Researcher: The target is an Hcy-binding domain-containing protein.

Target sequence: MYQFIESKLNAKSIIILDGATGTEIQRKGVPMDNETWCAQANKTHPDVVKLVHESYINAGSIVITANTYATSPLLFNSLGLDNEFLELDRLAVAIAKDAVAGRQIAIAGSISTMRPVIAGSDRLDISKEWTESEATRLFQLKANNLKNCGVDFLMLELLRDCDYAIWASKAAIETNLPVWIGISAEKTKDNKLVGYSRPDCLFEDIVIKIVELKPAVINVMHTSPNVTDEALKIVRKYWNGPVGTYPESGYFAMPNWVFQDVISPEELVKKSIEWKEQSDVILFGGCCGIGPDHIKELKNAFL

Starting minibinder sequence: MDFNFLSEEKRRQLRAAIAQYERDGSLDDEIYQHLRAISDEAARQDKHSELTLAEREEAYAIFAFFEDVYMKRKAAQ

Computed backbone of the complex, before any changes:
């Protein structure tokens, strides 16, 4: 149900999100696939996916994110697995509904522009491209399927491009569900703020285009805590609506894609208080590396 | 590729790992651990914006090499 979320947004009340789904699935013993990451867990380990959602609910999350980030339509198209993401998403939403069990918790359908990565890294292989027409059709299939599965709203995650990000966002908006748009940044060595893994696209240029789409929420997410302050200042230059933060902390390391150097729950709370005070942030959660202990401390600090 | 973002010691270790892998199709445990540490250091520098775009491409080559080594060792289990 989304109405209670909308009421909180209108009142500028604090909203506690969840943390990383894929990282927590891995921490519970499910290996991450080199090509589809945690996507297959919806079918192979539905009980683990449910436990992850329950751990966030128990930590105080009032939004849980269905395990549909890695079921990217672009990624699955590139692998010759067309339409397989539709069933995986149906399973993901069913698992999320089962975990919520009728409680006042909203279910987000996650949509990403995830594409194949460069071997041994989490960096996009930008040599693989789709036309606007091809990508739009795939994003529409994804967004409409999530709507039909009964998510409460759509959450665009890790948007970092000047093109694919807009096409995915437009497809989500066309469903007439509420849409939250999460944008990810990094800094280059020469100190430019750019889309994550997209040094050819300024973060500010993405923000300008996203604001024109009039989402319900803009999130700065999957962005290191040290970069998030600058990203928030740029968002606030163009956007007066609700803003959330759910950073990533640490980095993936081979051999097992373990997330290392993760910020402590206490440090995340300190940063989040600063973001609330300086940039009027009201939604708090975590991305890769951030787990239920972090969410519990965010809840304790703000509620 | 010069890998100048790595220390001289790590460049030596990387070249030794490449040479052993080309010769033997595998790494002994000590050289494997050197390569693992090199790959981890490159990932940390990439994440913390310490690499130019050219150095990032060198890091990608290291990541691909380590993944190939790791996957072959795992498959041999």
């Amino acid at each position: 149900m989304y109405q209670f979320i909308e009421s909180k947004l209108n009142a500028k009340s604090i909203i506690i999100l969840d943390g990383a789904t894929g990282t927590e699935i891995q921490r519970k013993g499910v290996p991450m696939d080199n090509e589809t990451w945690c996507a297959q867990a919806n079918k192979t380990h539905p009980d683990v996916v449910k436990l992850v959602h329950e751990s966030y609910i128990n930590a105080g999350s009032i939004v849980i994110t269905a395990n549909t980030y890695a079921t990217s339509p672009l990624l699955f198209n590139s692998l010759g697995l067309d339409n397989e993401f539709l069933e995986l998403d149906r399973l993901a939403v069913a698992i999320a509904k089962d975990a919520v069990a009728g409680r006042q918790i909203a279910i987000a359908g996650s949509i990403s522009t995830m594409r194949p990565v460069i071997a041994g890294s989490d960096r996009l292989d930008i040599s693989k491209e789709w036309t606007e027409s091809e990508a739009t059709r795939l994003f529409q299939l994804k967004a409409n399927n999530l709507k039909n599965c009964g998510v409460d709203f759509l959450m665009l995650e890790l948007l970092r491009d000047c093109d694919y990000a807009i096409w995915a966002s437009k497809a989500a908006i066309e469903t007439n569900l509420p849409v939250w748009i999460g944008i990810s940044a990094e800094k280059t060595k020469d100190n430019k703020l750019v889309g994550y893994s997209r040094p050819d696209c300024l973060f500010e240029d993405i923000v300008i285009k996203i604001v024109e789409l009039k989402p319900a929420v803009i999130n700065v997410m999957h962005t290191s805590p040290n970069v998030t302050d600058e990203a928030l200042k740029i968002v606030r230059k163009y956007w007066n609506g609700p803003v959330g933060t759910y950073p990533e902390s640490g980095y993936f390391a081979m051999p097992n894609w373990v997330f290392q150097d993760v910020i402590s729950p206490e440090e995340l709370v300190k940063k989040s208080i600063e973001w609330k005070e300086q940039s009027d942030v009201i939604l708090f959660g975590g991305c890769c590396g951030i787990g239920p202990d972090h969410i519990k401390e965010l809840k304790n600090a703000f509620l | 590729m010069d890998f100048n973002f790595l220390s001289e010691e790590k460049r030596r270790q990387l070249r030794a790992a490449i040479a052993q892998y080309e010769r033997d199709g595998s790494l002994d445990d000590e050289i494997y651990q050197h390569l693992r540490a090199i790959s981890d250091e490159a990932a940390r520098q990439d994440k913390h914006s310490e690499l130019t775009l050219a150095e990032r491409e060198e890091a990608y080559a290291i990541f691909a090499f380590f993944e190939d080594v790791y996957m072959k060792r795992k498959a041999a289990q």

Modeller: Every structure here, and every verdict on whether binding rises, falls or holds, is computed rather than measured.

Researcher: The binder's Y60, on helix 3, rests against the target's I118 and R123. Could you tell me whether Y60→L improves affinity?

Modeller: Yes, predicted affinity improves greatly, and this design becomes the incumbent. Leucine keeps both contacts, while the binder's D40 loses its hydrogen bond and packing with target Y251. A smaller hydrophobic side chain may fit better, though the contacts don't explain so large a gain.

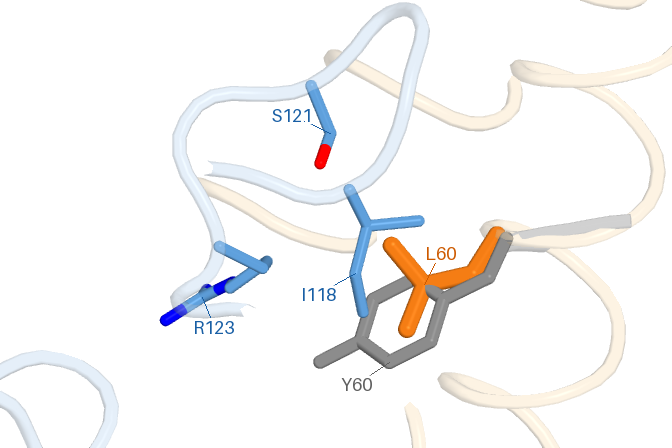
Y60→L beside target I118, S121 and R123, with the old side chain gray, the new one orange and target residues blue. The close-ups each come from a single predicted structure, whose polar contacts are dashed; the text goes by what most predictions agree on, which may be fewer bonds.

Researcher: The binder's R56 forms a salt bridge with target E186 but lies near the target's positive R123. Which direction does affinity move with R56→E?

Modeller: Sharply downward in the prediction, with no reliable bound arrangement. The bridge probably matters more than the repulsion from R123, and glutamate would face a like charge in E186.

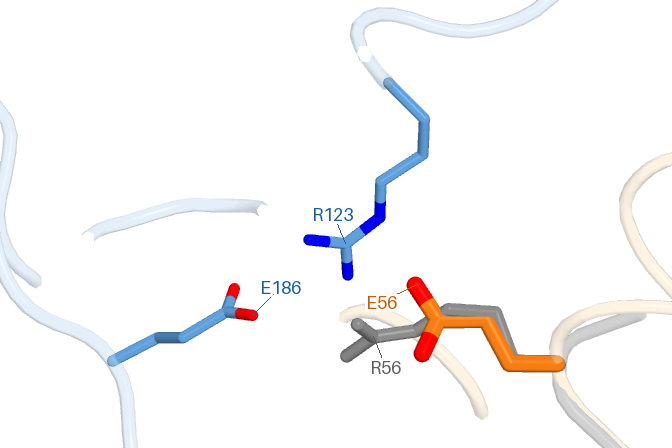
R56→E with target R123 and E186.

Researcher: The binder's E67 touches target A119, G120 and M254, and hydrogen-bonds to the G120 backbone. Does E67→K weaken binding?

Modeller: No, predicted binding looks unaffected, so the incumbent stays. Lysine keeps A119 and G120 but gives up M254 and the hydrogen bond, suggesting that this spot tolerates either charge.

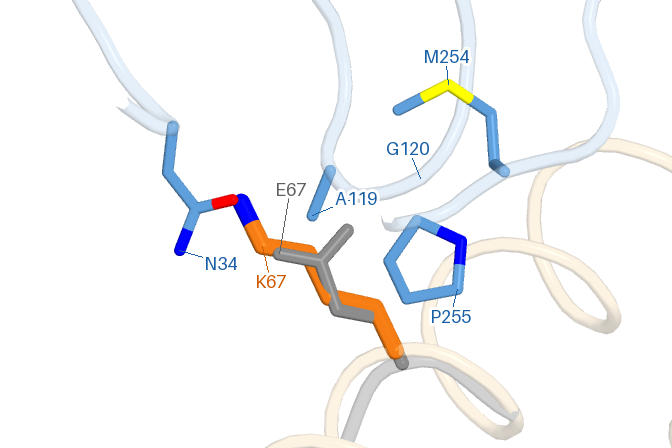
E67→K with target A119, G120 and M254.

Researcher: The binder's K47 pairs with target E248 and lies against Y251, while its R36, L51 and A64 graze target M254, K189 and A119, respectively. Is it true that R36→V, K47→P, L51→I and A64→Y together would leave binding unaffected?

Modeller: No, binding is predicted to drop steeply, and the binder can't be placed with confidence. Proline removes the charge that pairs with E248 and may distort helix 2, but any of these swaps could contribute.

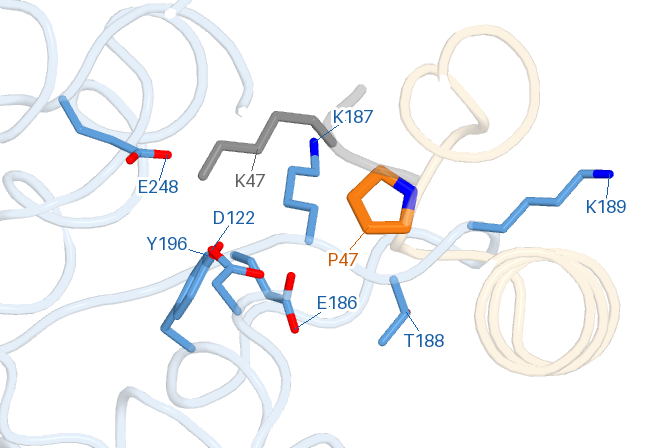
K47→P overlaid on the incumbent's pose, with target residues including Y196 and E248.

Researcher: The binder's A43 and R44 contact target Y251, its D46 bridges to target R123, and its L60 meets I118 and R123. Say we introduce A43→G, R44→I, D46→M and L60→I. Gain, loss, or no real change?

Modeller: A large predicted loss, with no trustworthy complex to inspect. Losing the salt bridge and loosening the helix with glycine are plausible causes, which this design can't separate.

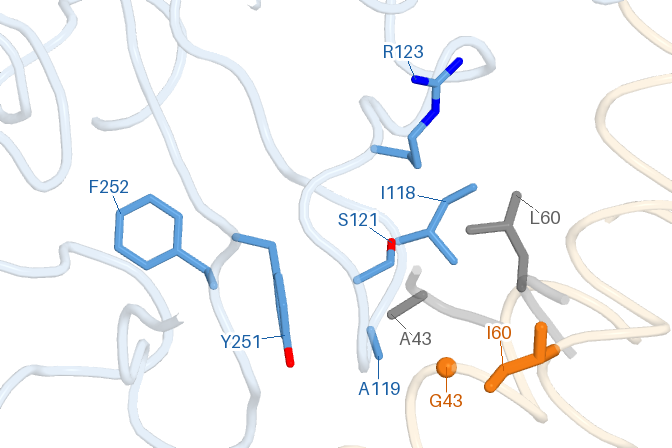
L60→I and A43→G with target I118, R123 and Y251.

Researcher: The binder's L60 still sits against target I118 and R123. Can I order L60→D without worrying about losing binding?

Modeller: No, expected binding drops heavily, and no convincing pose emerges. Although R123 offers an opposite charge, this site probably needs nonpolar contact with I118 and the arginine's carbon chain, which leucine and tyrosine can both supply.

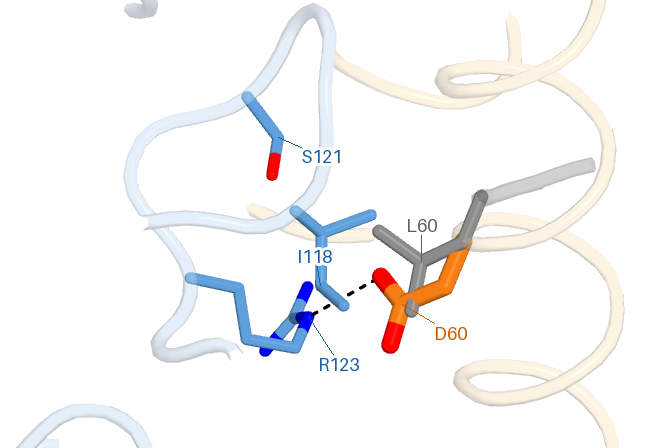
L60→D with target I118, S121 and R123.

Researcher: The binder's K47 and R56 bridge to target E248 and E186. Its D40 skims target Y251, A253 and M254, and its F66 leans on M254. Could you tell me whether D40→F, K47→Y, R56→D and F66→M improve affinity?

Modeller: No, computed affinity falls a long way, leaving the binder's placement uncertain. Removing both positive partners of those glutamates is a likely cause and echoes R56→E, though no swap is isolated here.

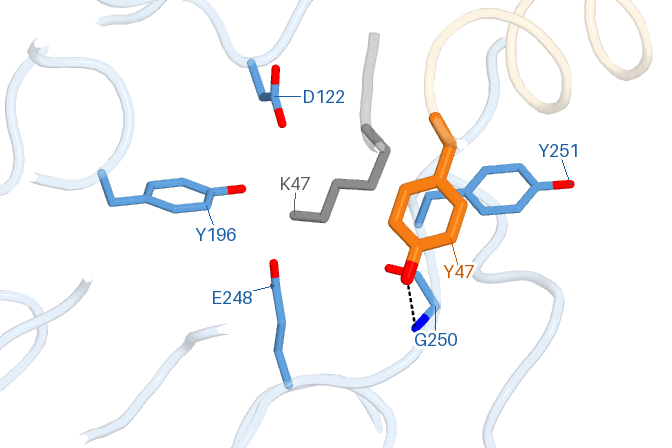
K47→Y with target Y196, E248 and Y251.

Researcher: The binder's H48 and D68 make no lasting target contact, its R36 grazes target M254, and its E67 meets A119, G120 and M254. Which way does affinity move with R36→Q, H48→Q, E67→K and D68→E?

Modeller: Predicted affinity stays about where it is, and the incumbent remains. Q36, Q48 and E68 have no stable partner. K67 touches target A119, G120 and P255, and the binder's F66 also reaches P255. The swapped positions seem permissive.

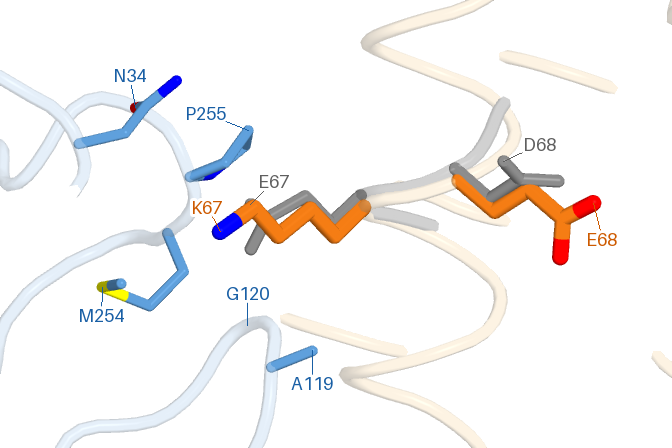
E67→K and D68→E with target A119, G120, M254 and P255.

Researcher: The binder's D40, on helix 2, only brushes target Y251, A253 and M254. Does D40→T weaken binding?

Modeller: No, modelled binding looks unchanged. Threonine settles against Y251 and the binder's F66 picks up target P255, but these contacts apparently add little, and the swap isn't kept.

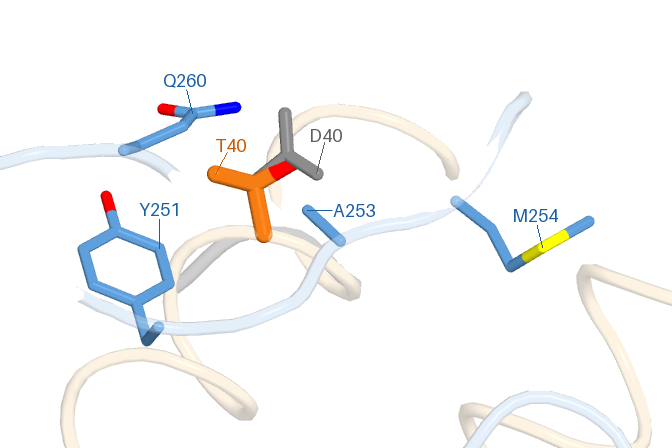
D40→T with target Y251, A253 and M254.

Researcher: The binder's S49 hydrogen-bonds to the backbone of target K187, and its F63 covers target G120 and S121. Its R36 grazes M254, and its K10 has no regular partner. Is it true that K10→R, R36→E, S49→G and F63→M would leave binding unaffected?

Modeller: Yes, essentially unaffected in the prediction, so the incumbent stands. M63 covers the same residues, G49 only skims target K187 to K189, E36 brushes target P255, and R10 stays unengaged. The binder's D40 gains packing with target Y251 and hydrogen bonds to Y251 and Q260, perhaps offsetting the lost serine bond.

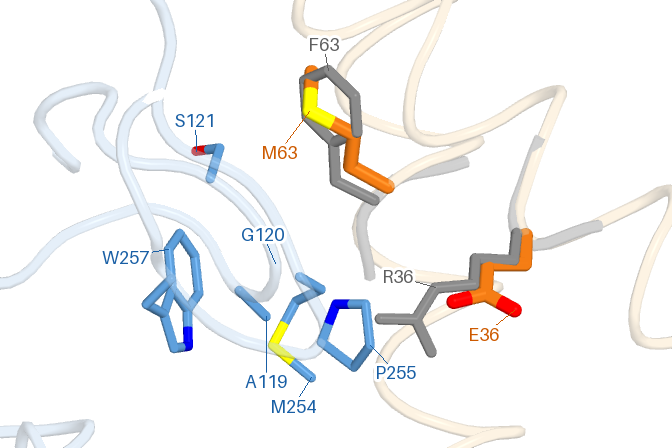
F63→M and R36→E with target G120, S121, M254 and P255.

Researcher: The binder's D46 forms a salt bridge with target R123. Can I order D46→N without risking binding?

Modeller: No, binding is expected to fall sharply, with no dependable bound structure. Asparagine is nearly the same size but neutral, which points to the negative charge as what R123 needs.

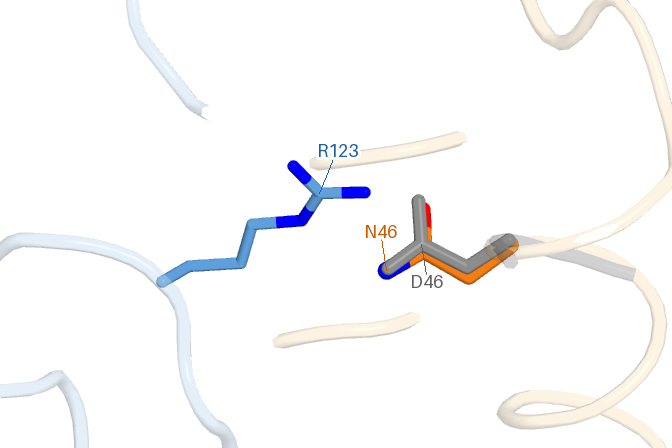
D46→N overlaid on the incumbent's pose, with target R123.

Researcher: The binder's Q33 has no steady partner, its D40 skims the target around Y251, its F63 covers G120 and S121, and its E67 meets A119, G120 and M254. Say we combine Q33→E, D40→T, F63→M and E67→K. Gain, loss, or no real change?

Modeller: A large predicted gain, making this the incumbent. T40 rests against target Y251 and A253, and M63 keeps G120 and S121. K67 trades the G120 hydrogen bond for one to target N34, and touches N34, A119, G120 and M254. The binder's A43 and A64 gain packing with target A253 and A119, respectively, while E33 stays unengaged.

The helices may seat more snugly, but no single swap earns the credit: T40, M63 and K67 each appear in earlier neutral designs, and E33 is never seen alone.

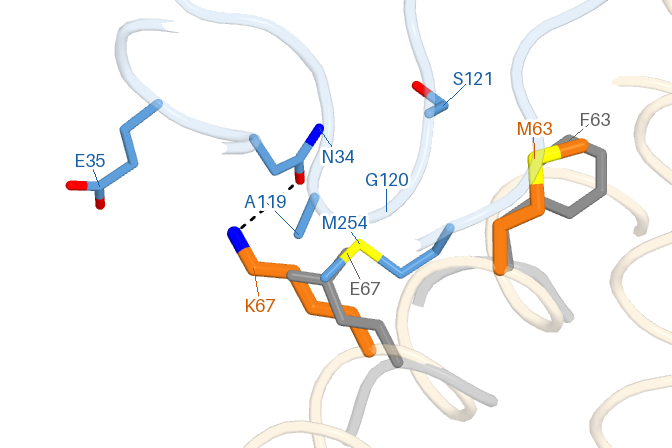
E67→K and F63→M with target N34, A119, G120, S121 and M254.

Researcher: In this incumbent, D46 pairs with target R123, and K47 engages target Y196, E248 and Y251. The binder's H48 grazes target D261, and its L53 rests on P199. Could you tell me whether D46→W, K47→H, H48→Y and L53→I improve affinity?

Modeller: No, predicted affinity drops severely, and no credible pose remains. Losing both salt bridges probably contributes, given D46→N, though the swaps' effects can't be separated.

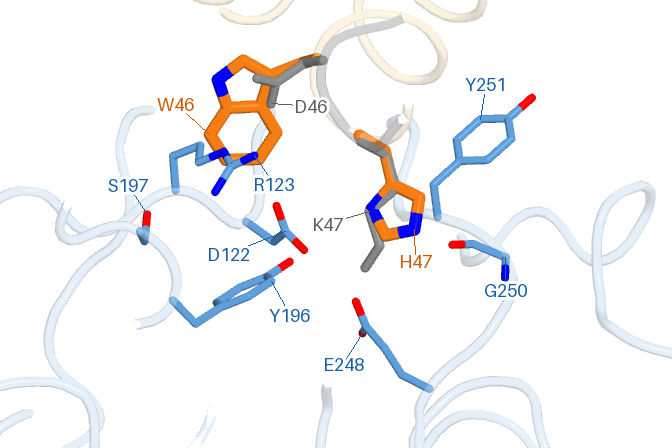
K47→H and D46→W overlaid on the incumbent's pose, with target R123, Y196, E248 and Y251.

Researcher: The binder's A43 nestles against target Y251 and A253. Which direction does affinity move with A43→R?

Modeller: Downward, by the prediction, so alanine stays. Arginine keeps Y251, bridges to target D122 and hydrogen-bonds to the target's F252 backbone. However, it loses A253 and approaches the target's positive R123, and the binder's K67 loses its bond to N34. Bulk and repulsion may outweigh the new polar contacts.

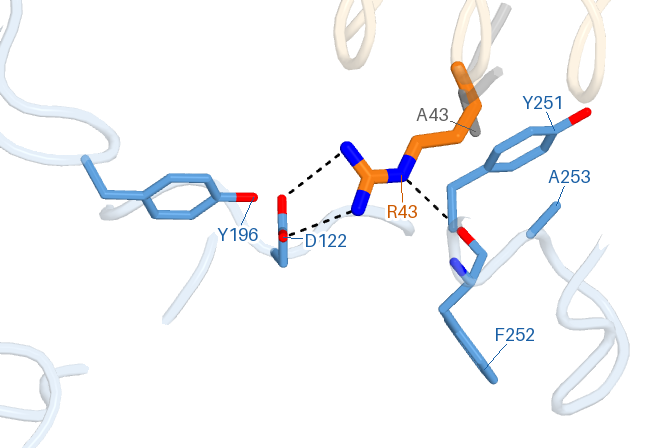
A43→R with target D122, Y251, F252 and A253.

Researcher: Which design is best overall?

Modeller: The one carrying Q33→E, D40→T, Y60→L, F63→M and E67→K. It is predicted to bind far better than the start, with a confidently modelled interface.

Its sequence: MDFNFLSEEKRRQLRAAIAQYERDGSLDDEIYEHLRAISTEAARQDKHSELTLAEREEALAIMAFFKDVYMKRKAAQ

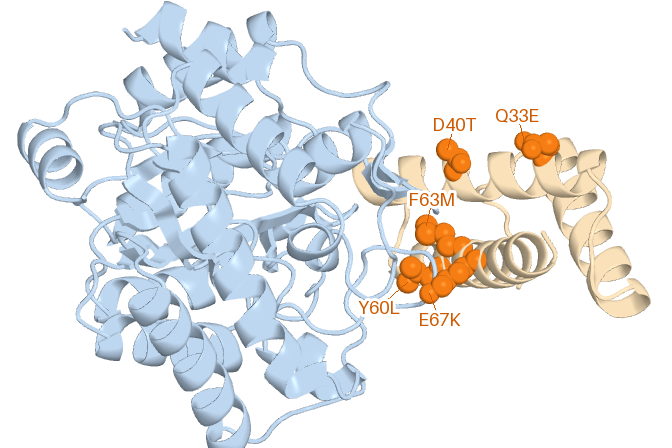
The whole final complex, with the target pale blue, the binder pale orange and side chains that differ from the start as orange spheres.

Researcher: What does this target want from a binder?

Modeller: The predictions favor matched charges: an acid at binder position 46 for target R123, a base at 56 for E186, and probably lysine at 47 for E248, though 47 only changes alongside other swaps. They favor leucine at 60 against target I118 and R123, and a small residue at 43 against Y251 and A253. The binder's T40, M63 and K67 are favored as a group with E33, while 36 appears tolerant.

They argue against neutralizing 46, reversing the charge at 56, putting an acid at 60, or crowding 43 with arginine, even when that adds a salt bridge.